The target is the bacterial large ribosomal subunit protein uL18.

Target sequence: MPKVDRDKRRKIRHKRIRSNIRGTSNKPRVYVKKSNRHIYAQAIDDIHNETIAATSSLSPEIDEEVDNATIENAKKVGSLMASELLEEGYEKIVFDRGGYPYHGQVKALADQMREEGLDF

Starting nanobody, numbered sequentially along the chain: QVQLQESGGGLVQAGGSLRLSCAASGSIENMLFIGWYRQAPGKQRELLASILLGRYPQYADSVKDRFTISRDNAKNTVYLQINSLKPEDTAVYYCNSVEEVDDDDEEEYWGQGTQVTVSS

Modelled complex:
Amino acid sequence: MPKVDRDKRRKIRHKRIRSNIRGTSNKPRVYVKKSNRHIYAQAIDDIHNETIAATSSLSPEIDEEVDNATIENAKKVGSLMASELLEEGYEKIVFDRGGYPYHGQVKALADQMREEGLDF
Amino acid sequence: QVQLQESGGGLVQAGGSLRLSCAASGSIENMLFIGWYRQAPGKQRELLASILLGRYPQYADSVKDRFTISRDNAKNTVYLQINSLKPEDTAVYYCNSVEEVDDDDEEEYWGQGTQVTVSS
């Protein structure tokens, strides 16, 4: 049976997503990346090519037992990202699902950011 | 495979400073995570500082005013500047990195550690 190259398909989807969205200094792009072990989020100003904030399930603020990508860890990552952005005065973002389906960990991360007060 | 080697530890008086180095046998430019941990006898290993997604430094609250992480990609080396050292900073300091490999998998690398001893 032919191999399914899921990473290539995801990268193609992400390239298409990126053609339609951009982060700015007032409305940064929050980009999601995940692996079998961890989930990462990065807030980007695409105009100035600057990272405004980043967090992951490897963050010091997340419990030391959070070395797996789970729904719980995705929520914690979303909470930390939202806290950082809100503390710096950002209220609105553009969510970039990274070419992943919008469910599970990706959805949990985004939902938590909305619950913390980010508008998107 | 990447090998990590720490150096720069030693005996130092309280209030002093050290610069720890972590030399990598390969490129560190595209690591998902590069971090410094420490472990004191009888304690859990704790994350002190990291560079997330190649760009974003993070610090544990306990050290954020005293420690600074940096890197030199041309030398494949990560540094931890540790200032205003206290006896409770006595520990083995470890370098760690996480590299993305095929199909969203990750490889984790650890150094052997370097001893820091802070005398009163």
């Amino acid at each position: 049976m032919p191999k399914v190259d899921r990473d290539k398909r995801r990268k193609i989807r992400h390239k298409r997503i990126r053609s339609n969205i951009r982060g700015t200094s007032n409305k940064p792009r929050v980009y999601v990346k995940k692996s079998n072990r961890h989930i990462y989020a990065q807030a980007i100003d695409d105009i100035h090519n600057e990272t405004i904030a980043a967090t992951s399930s490897l963050s010091p603020e997340i419990d030391e037992e959070v070395d797996n990508a789970t729904i719980e860890n995705a929520k914690k990552v979303g909470s930390l990202m939202a806290s950082e952005l809100l503390e710096e005065g950002y209220e609105k973002i553009v969510f970039d699902r990274g070419g992943y389906p919008y469910h599970g960990q990706v959805k949990a991360l985004a939902d938590q950011m909305r619950e913390e007060g980010l508008d998107f | 495979q990447v090998q990590l080697q720490e150096s720069g530890g030693g005996l130092v008086q309280a209030g002093g400073s050290l610069r720890l180095s972590c030399a990598a046998s390969g490129s560190i430019e595209n690591m998902l995570f590069i971090g410094w941990y420490r472990q004191a006898p009888g304690k859990q290993r704790e994350l002190l500082a990291s560079i997330l997604l190649g760009r974003y430094p993070q610090y544990a609250d306990s050290v954020k005013d005293r420690f600074t992480i940096s890197r030199d990609n041309a030398k494949n080396t990560v540094y931890l500047q540790i200032n205003s050292l206290k006896p409770e900073d006595t520990a083995v300091y470890y370098c760690n990195s996480v590299e993305e490999v095929d199909d969203d998998d990750e490889e984790e690398y650890w150094g052997q550690g370097t001893q820091v001893t802070v005398s009163s």

Every structure and binding outcome here comes from prediction, and none has been measured.

The predicted verdict on Y56F is that affinity stays about the same. In the binder's CDR2, Y56 rests against target T51, A53 and A54 and hydrogen-bonds to E84. Phenylalanine keeps the ring contacts but lacks the hydroxyl for that bond, which suggests that the ring does most of the work here. The starting design remains the parent sequence, the one on which the next variant is built.

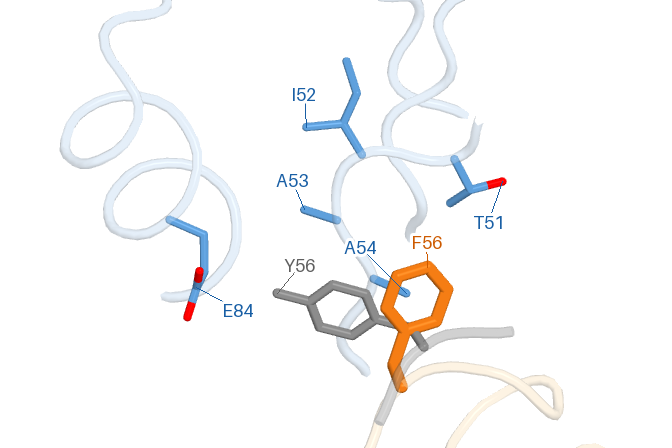
Y56F beside target T51, I52, A53, A54 and E84, with the old side chain in gray, the new one in orange and target residues in blue. The close-ups each come from a single predicted structure, whose polar contacts are dashed; some don't hold up in repeat predictions, and the text doesn't count them.

The binder bearing F33L+Q58N is predicted to engage the target less tightly than the parent sequence does. In the parent, F33 in CDR1 leans on target L58, while Q58 in CDR2 hydrogen-bonds to the backbone of target A54. The variant cannot be placed reliably on the target, so its contacts offer no explanation, and this pair alone cannot tell us which mutation is costly.

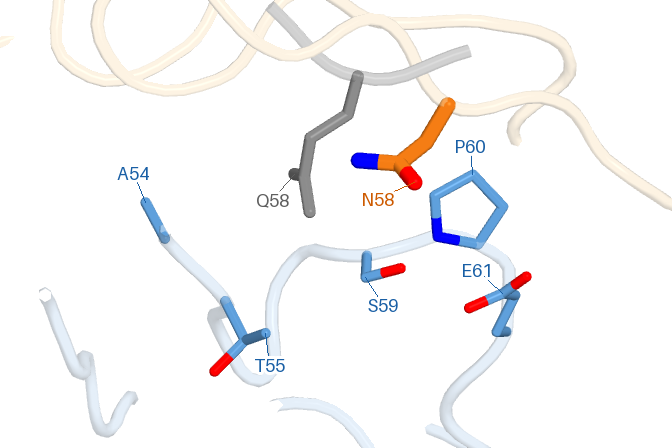
Q58N with target A54, T55, S59, P60 and E61.

Applied to this binder, Q58R+D104E+D105Y is predicted to benefit binding. Binder R58 reaches target P60 and forms salt bridges with E61 and E84. In CDR3, E104 lies against target D7 despite their like charges, and Y105 finds no stable partner. Binder Y56 loses its bond to target E84, while framework L47 picks up target S59.

A positive side chain between two target acids is a plausible source of the gain, but the three mutations are not separated. All of them enter the parent sequence.

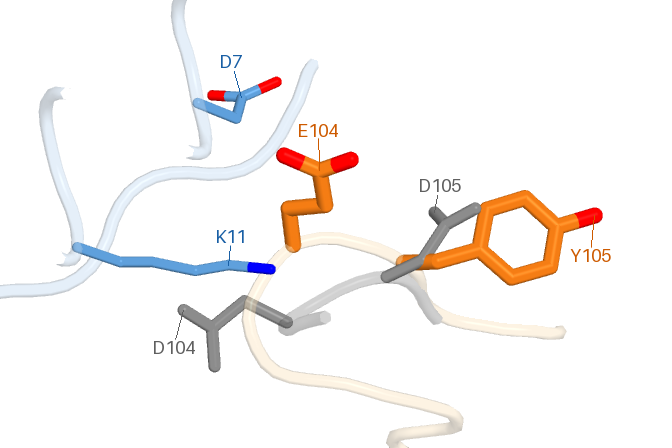
D104E and D105Y near target D7 and K11, with the old binder laid onto the new pose.

The modeling suggests that L32I+S50R+L52V greatly loosens binding relative to the parent sequence. Before the change, binder L32 touches target Y40, S50 grazes target L58 and P60, and L52 nestles among target Y40, A54, T55 and S56. Afterward, no trustworthy complex emerges. Valine might fall short of that strand surface, or arginine might crowd its neighbors, but both are guesses when the mutations arrive together.

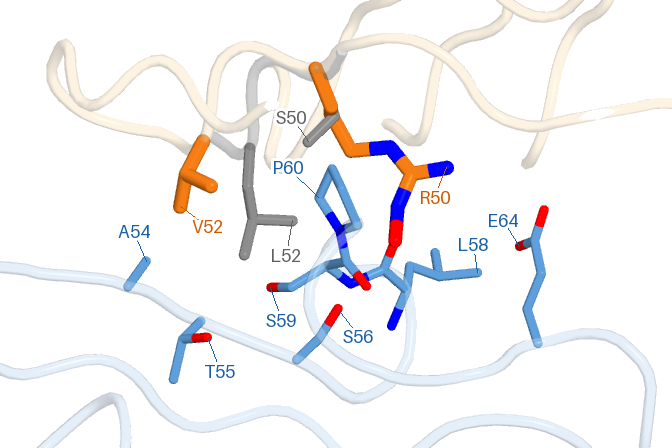
L52V and S50R with target A54, T55, S56, L58, S59, P60 and E64.

Next comes L32K+F33V+R58G, and the predicted call is little change in binding. Binder K32 still lies against target Y40, though its charge now sits near target K33. Binder V33 keeps the contact with target L58, and V98 joins it there. Glycine at binder position 58 gives up both salt bridges, so either they are dispensable or the other changes compensate. The parent sequence stays.

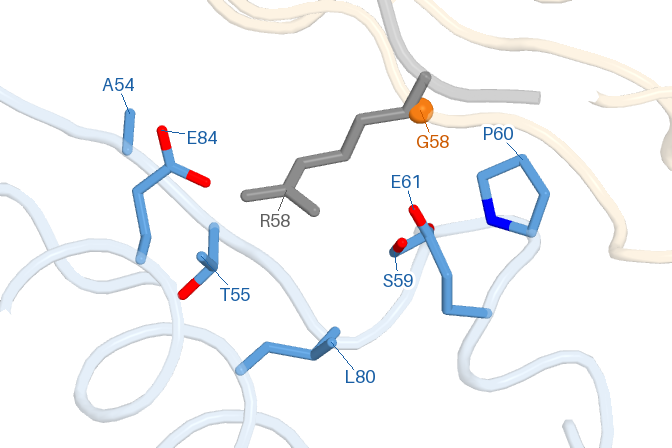
R58G with nearby target residues, including P60, E61 and E84.

On its own, S50R earns a prediction of sharply reduced affinity. The binder's small CDR2 serine only skims target L58 and P60, and with arginine in its place there is no dependable bound arrangement. The likely reading is that this spot lacks room for a long, charged side chain. S50R could therefore account for the earlier L32I+S50R+L52V result, leaving the effect of L52V unknown.

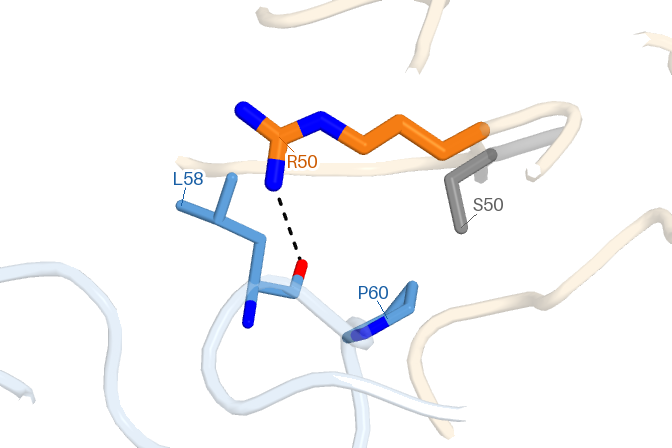
S50R beside target L58 and P60.

With L53S+D102Y+E106I, the binder is expected to hold the target far less tightly than the parent sequence does. Binder L53 normally meets target Q42, D102 has no lasting partner, and E106 sits against target S35 and Y40, hydrogen-bonding to the latter. The variant's placement is too uncertain to read. Isoleucine cannot make that side-chain bond and serine offers less surface than leucine, so either loss could contribute.

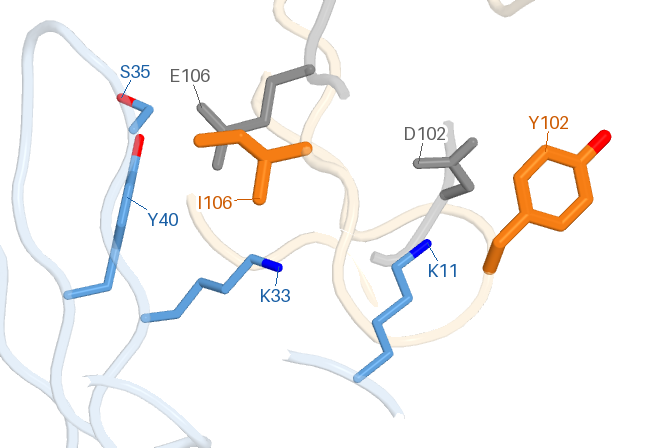
E106I and D102Y with target K11, K33, S35 and Y40.

Made alone, F33L is predicted to be detrimental to binding. Leucine still touches target L58, and binder L47 even gains a backbone hydrogen bond to target E64, so the contacts do not explain the drop. Perhaps the flat ring fits this spot better than leucine does. The result also means that Q58N need not have caused the loss seen with F33L+Q58N.

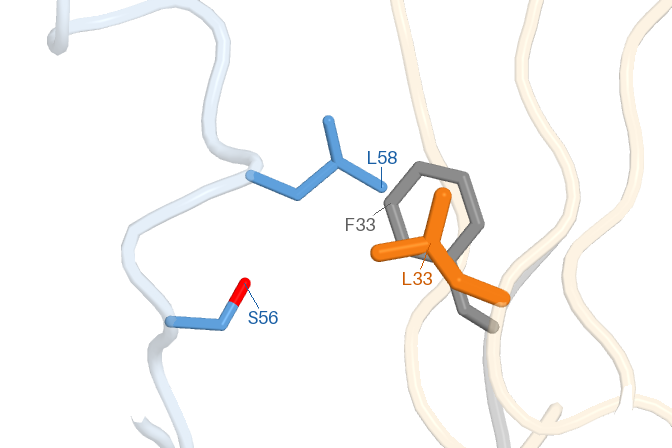
F33L beside target S56 and L58.

The modeled complex suggests that L32T+R55K+D103N leaves binding about where it was. Binder T32 preserves the contact with target Y40. In CDR2, K55 loses the hydrogen bonds that arginine makes to the backbone of target T51 and I52. In CDR3, N103 shifts from target K11 and K33 to D7, while binder E104 gains a hydrogen bond to target Y100. These polar contacts appear able to rearrange at little net cost, and the parent sequence is retained.

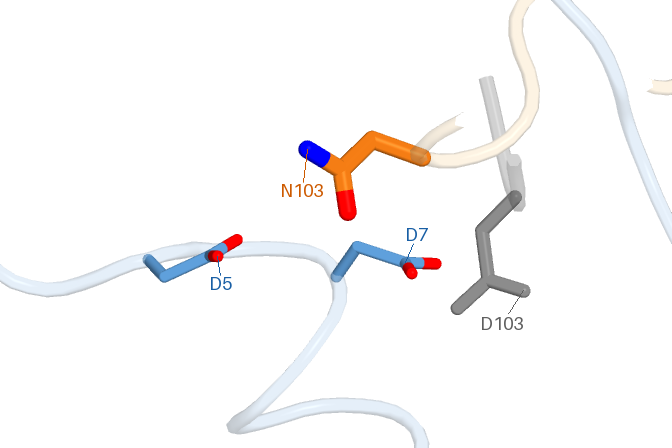
D103N near target D5 and D7, with the old binder laid onto the new pose.

For L32V, the predicted call is no real effect on binding. Valine rests on target Y40, as leucine, lysine and threonine do at this binder position. The tyrosine seems to accept a range of neighbors here, and the parent sequence keeps its leucine.

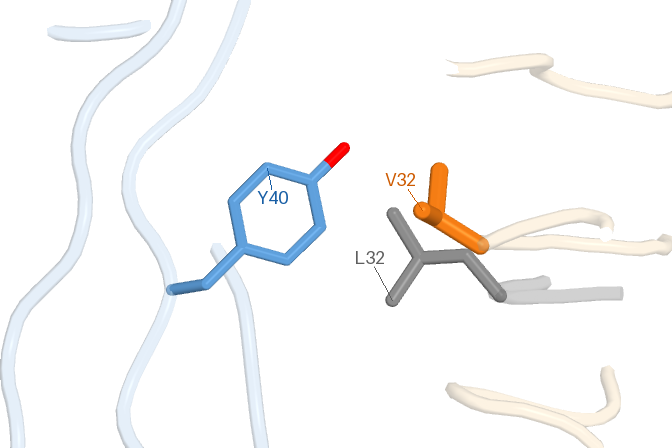
L32V beside target Y40.

The computed verdict on R55L+R58H is a large loss of affinity. In the parent sequence, binder R55 bonds to the backbone of target T51 and I52, and R58 pairs with target E61 and E84. The variant yields no convincing complex. Leucine cannot donate side-chain hydrogen bonds, and histidine is shorter than arginine and mostly uncharged. Each arginine has already been replaced in a neutral variant, so the trouble may lie in losing both at once or in these particular replacements.

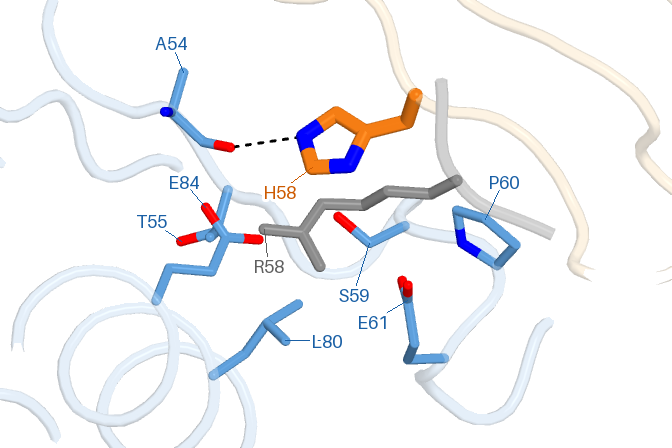
R58H with nearby target residues, including P60, E61, L80 and E84.

A binder carrying L52Y+D103N+E106K is predicted to engage the target much less tightly than the parent sequence does. Its bound position is unresolved, leaving only the old contacts as clues. Tyrosine may be too bulky where binder L52 fits among target Y40, A54, T55 and S56. E106K replaces the binder's hydrogen-bond partner for target Y40 and puts a positive charge near a basic stretch of the target. D103N, which alters a contact with target K11, is a weaker suspect because it has appeared in a neutral variant.

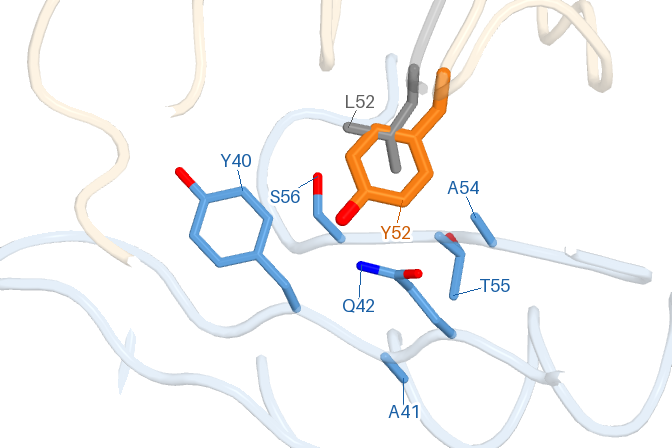
L52Y with target Y40, A41, Q42, A54, T55 and S56.

In this binder, E99I+E108S is predicted to help binding. Neither new CDR3 residue holds a steady contact with the target, and S108 gives up a salt bridge to target R37. Elsewhere, binder E106 trades its packing on target Y40 for R37, and binder L53 regains Y40. These shifts do not clearly explain the gain. Removing two charges from a very acidic loop might ease repulsion within it and help it adopt its bound shape. Both mutations join the parent sequence.

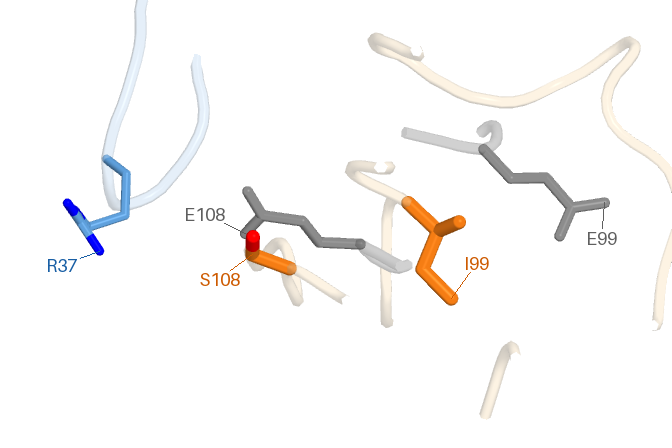
E108S and E99I with target R37.

Modeling Y56F on this updated parent sequence suggests that it tightens binding. In this parent's model, binder Y56 touches target A53 and A54 and again hydrogen-bonds to E84. Phenylalanine drops that bond but spreads across target T51, I52, A53 and A54, perhaps because the ring can settle along the strand once it has no hydroxyl to satisfy. The same mutation is neutral in the starting design, a reminder that an outcome depends on the surrounding sequence. F56 is carried forward.

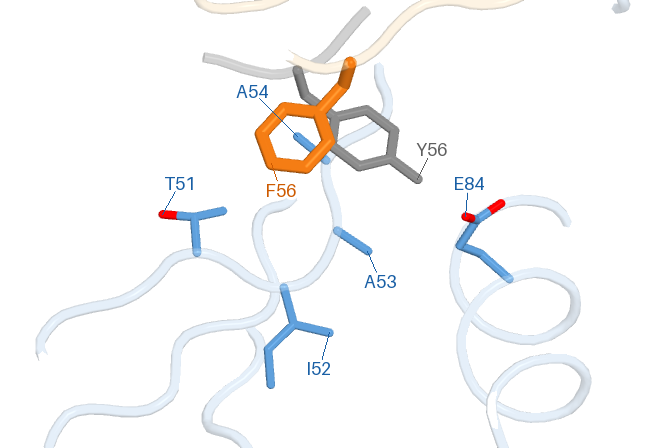
Y56F with target T51, I52, A53, A54 and E84.

Turning to I28L, the predicted call is essentially unchanged binding. Neither isoleucine nor leucine at this CDR1 position makes lasting contact with the target, so swapping one for the other presumably goes unnoticed at the interface. The parent sequence keeps I28.

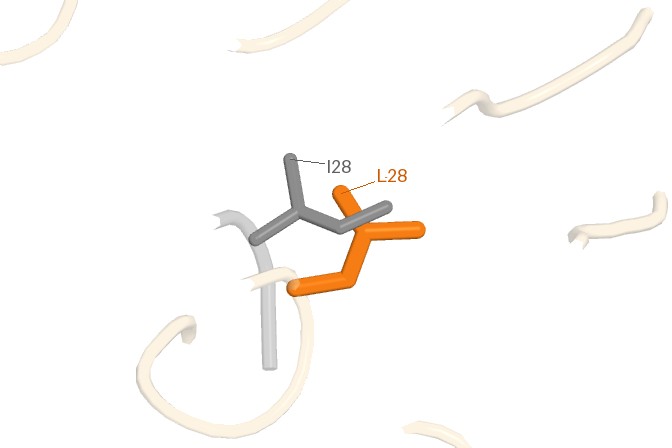
I28L, with no target residue close enough to be drawn.

The prediction for F56M+Y105I is reduced affinity. Binder M56 still covers target T51, A53 and A54 but misses I52, while I105 touches target N36 just as tyrosine does. Binder D103 and E104 also lose contacts with target K33 and D7, respectively. A flexible methionine may match the strand less well than a flat ring, though the loss could come from either mutation. Neither is kept.

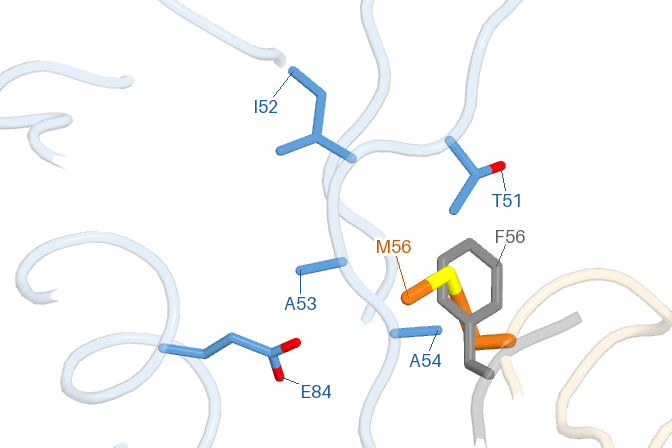
F56M with target T51, I52, A53, A54 and E84.

The binder bearing F33I+L53Q+S108Y is expected to engage the target about as tightly as the parent sequence does. Binder I33 stays on target L58, Q53 turns a packing contact with target Q42 into a hydrogen bond, and Y108 reaches target L58 and bonds to H38. Meanwhile, binder L52 loses target Y40, and D103 loses its packing against target K11. Gains and losses may cancel, and the parent sequence stands.

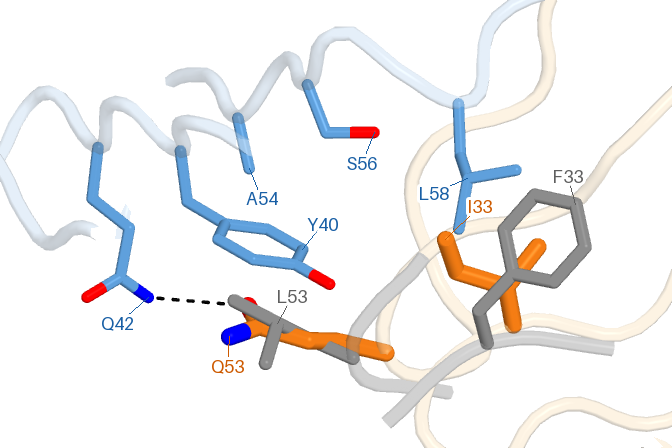
L53Q and F33I with target Y40, Q42, A54, S56 and L58.

The best design overall carries Y56F+Q58R+E99I+D104E+D105Y+E108S. Its interface is modeled with confidence, and it is predicted to bind far better than the starting nanobody.

Final sequence: QVQLQESGGGLVQAGGSLRLSCAASGSIENMLFIGWYRQAPGKQRELLASILLGRFPRYADSVKDRFTISRDNAKNTVYLQINSLKPEDTAVYYCNSVIEVDDEYEESYWGQGTQVTVSS

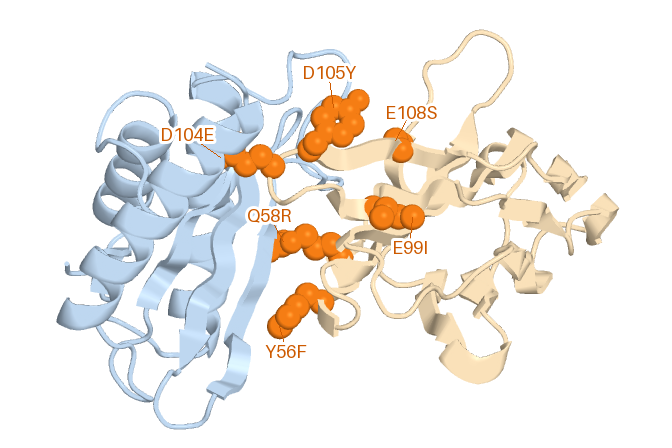
The whole final complex, with the target in pale blue, the binder in pale orange and the side chains that differ from the start as orange spheres.

The predictions favor a binder that lays hydrophobic side chains along the target's strands and the adjoining loop. Binder L52 sits among target Y40, A54, T55 and S56, F56 covers target T51 through A54, and F33 meets target L58. Phenylalanine is preferred over leucine at position 33 and, in the improved background, over tyrosine at 56. Binder position 32 is more forgiving, with several side chains able to rest on target Y40.

Around that patch, the favored design matches charges and hydrogen bonds locally. Binder R58 faces target E61 and E84, R55 bonds to the backbone of target T51, E100 and D103 pair with target K33 and K11, and E106 bonds to target S35 and Y40. None of these is tested alone. CDR3 does not appear to need all its acids, since the variants that remove those at 99, 105 and 108 are among the predicted improvements.

The clearest thing to avoid is arginine at binder position 50, where a small side chain seems to fit. The predictions also argue against replacing both CDR2 arginines together, and they suggest caution with L52 and E106, which are changed only in combinations that fare far worse.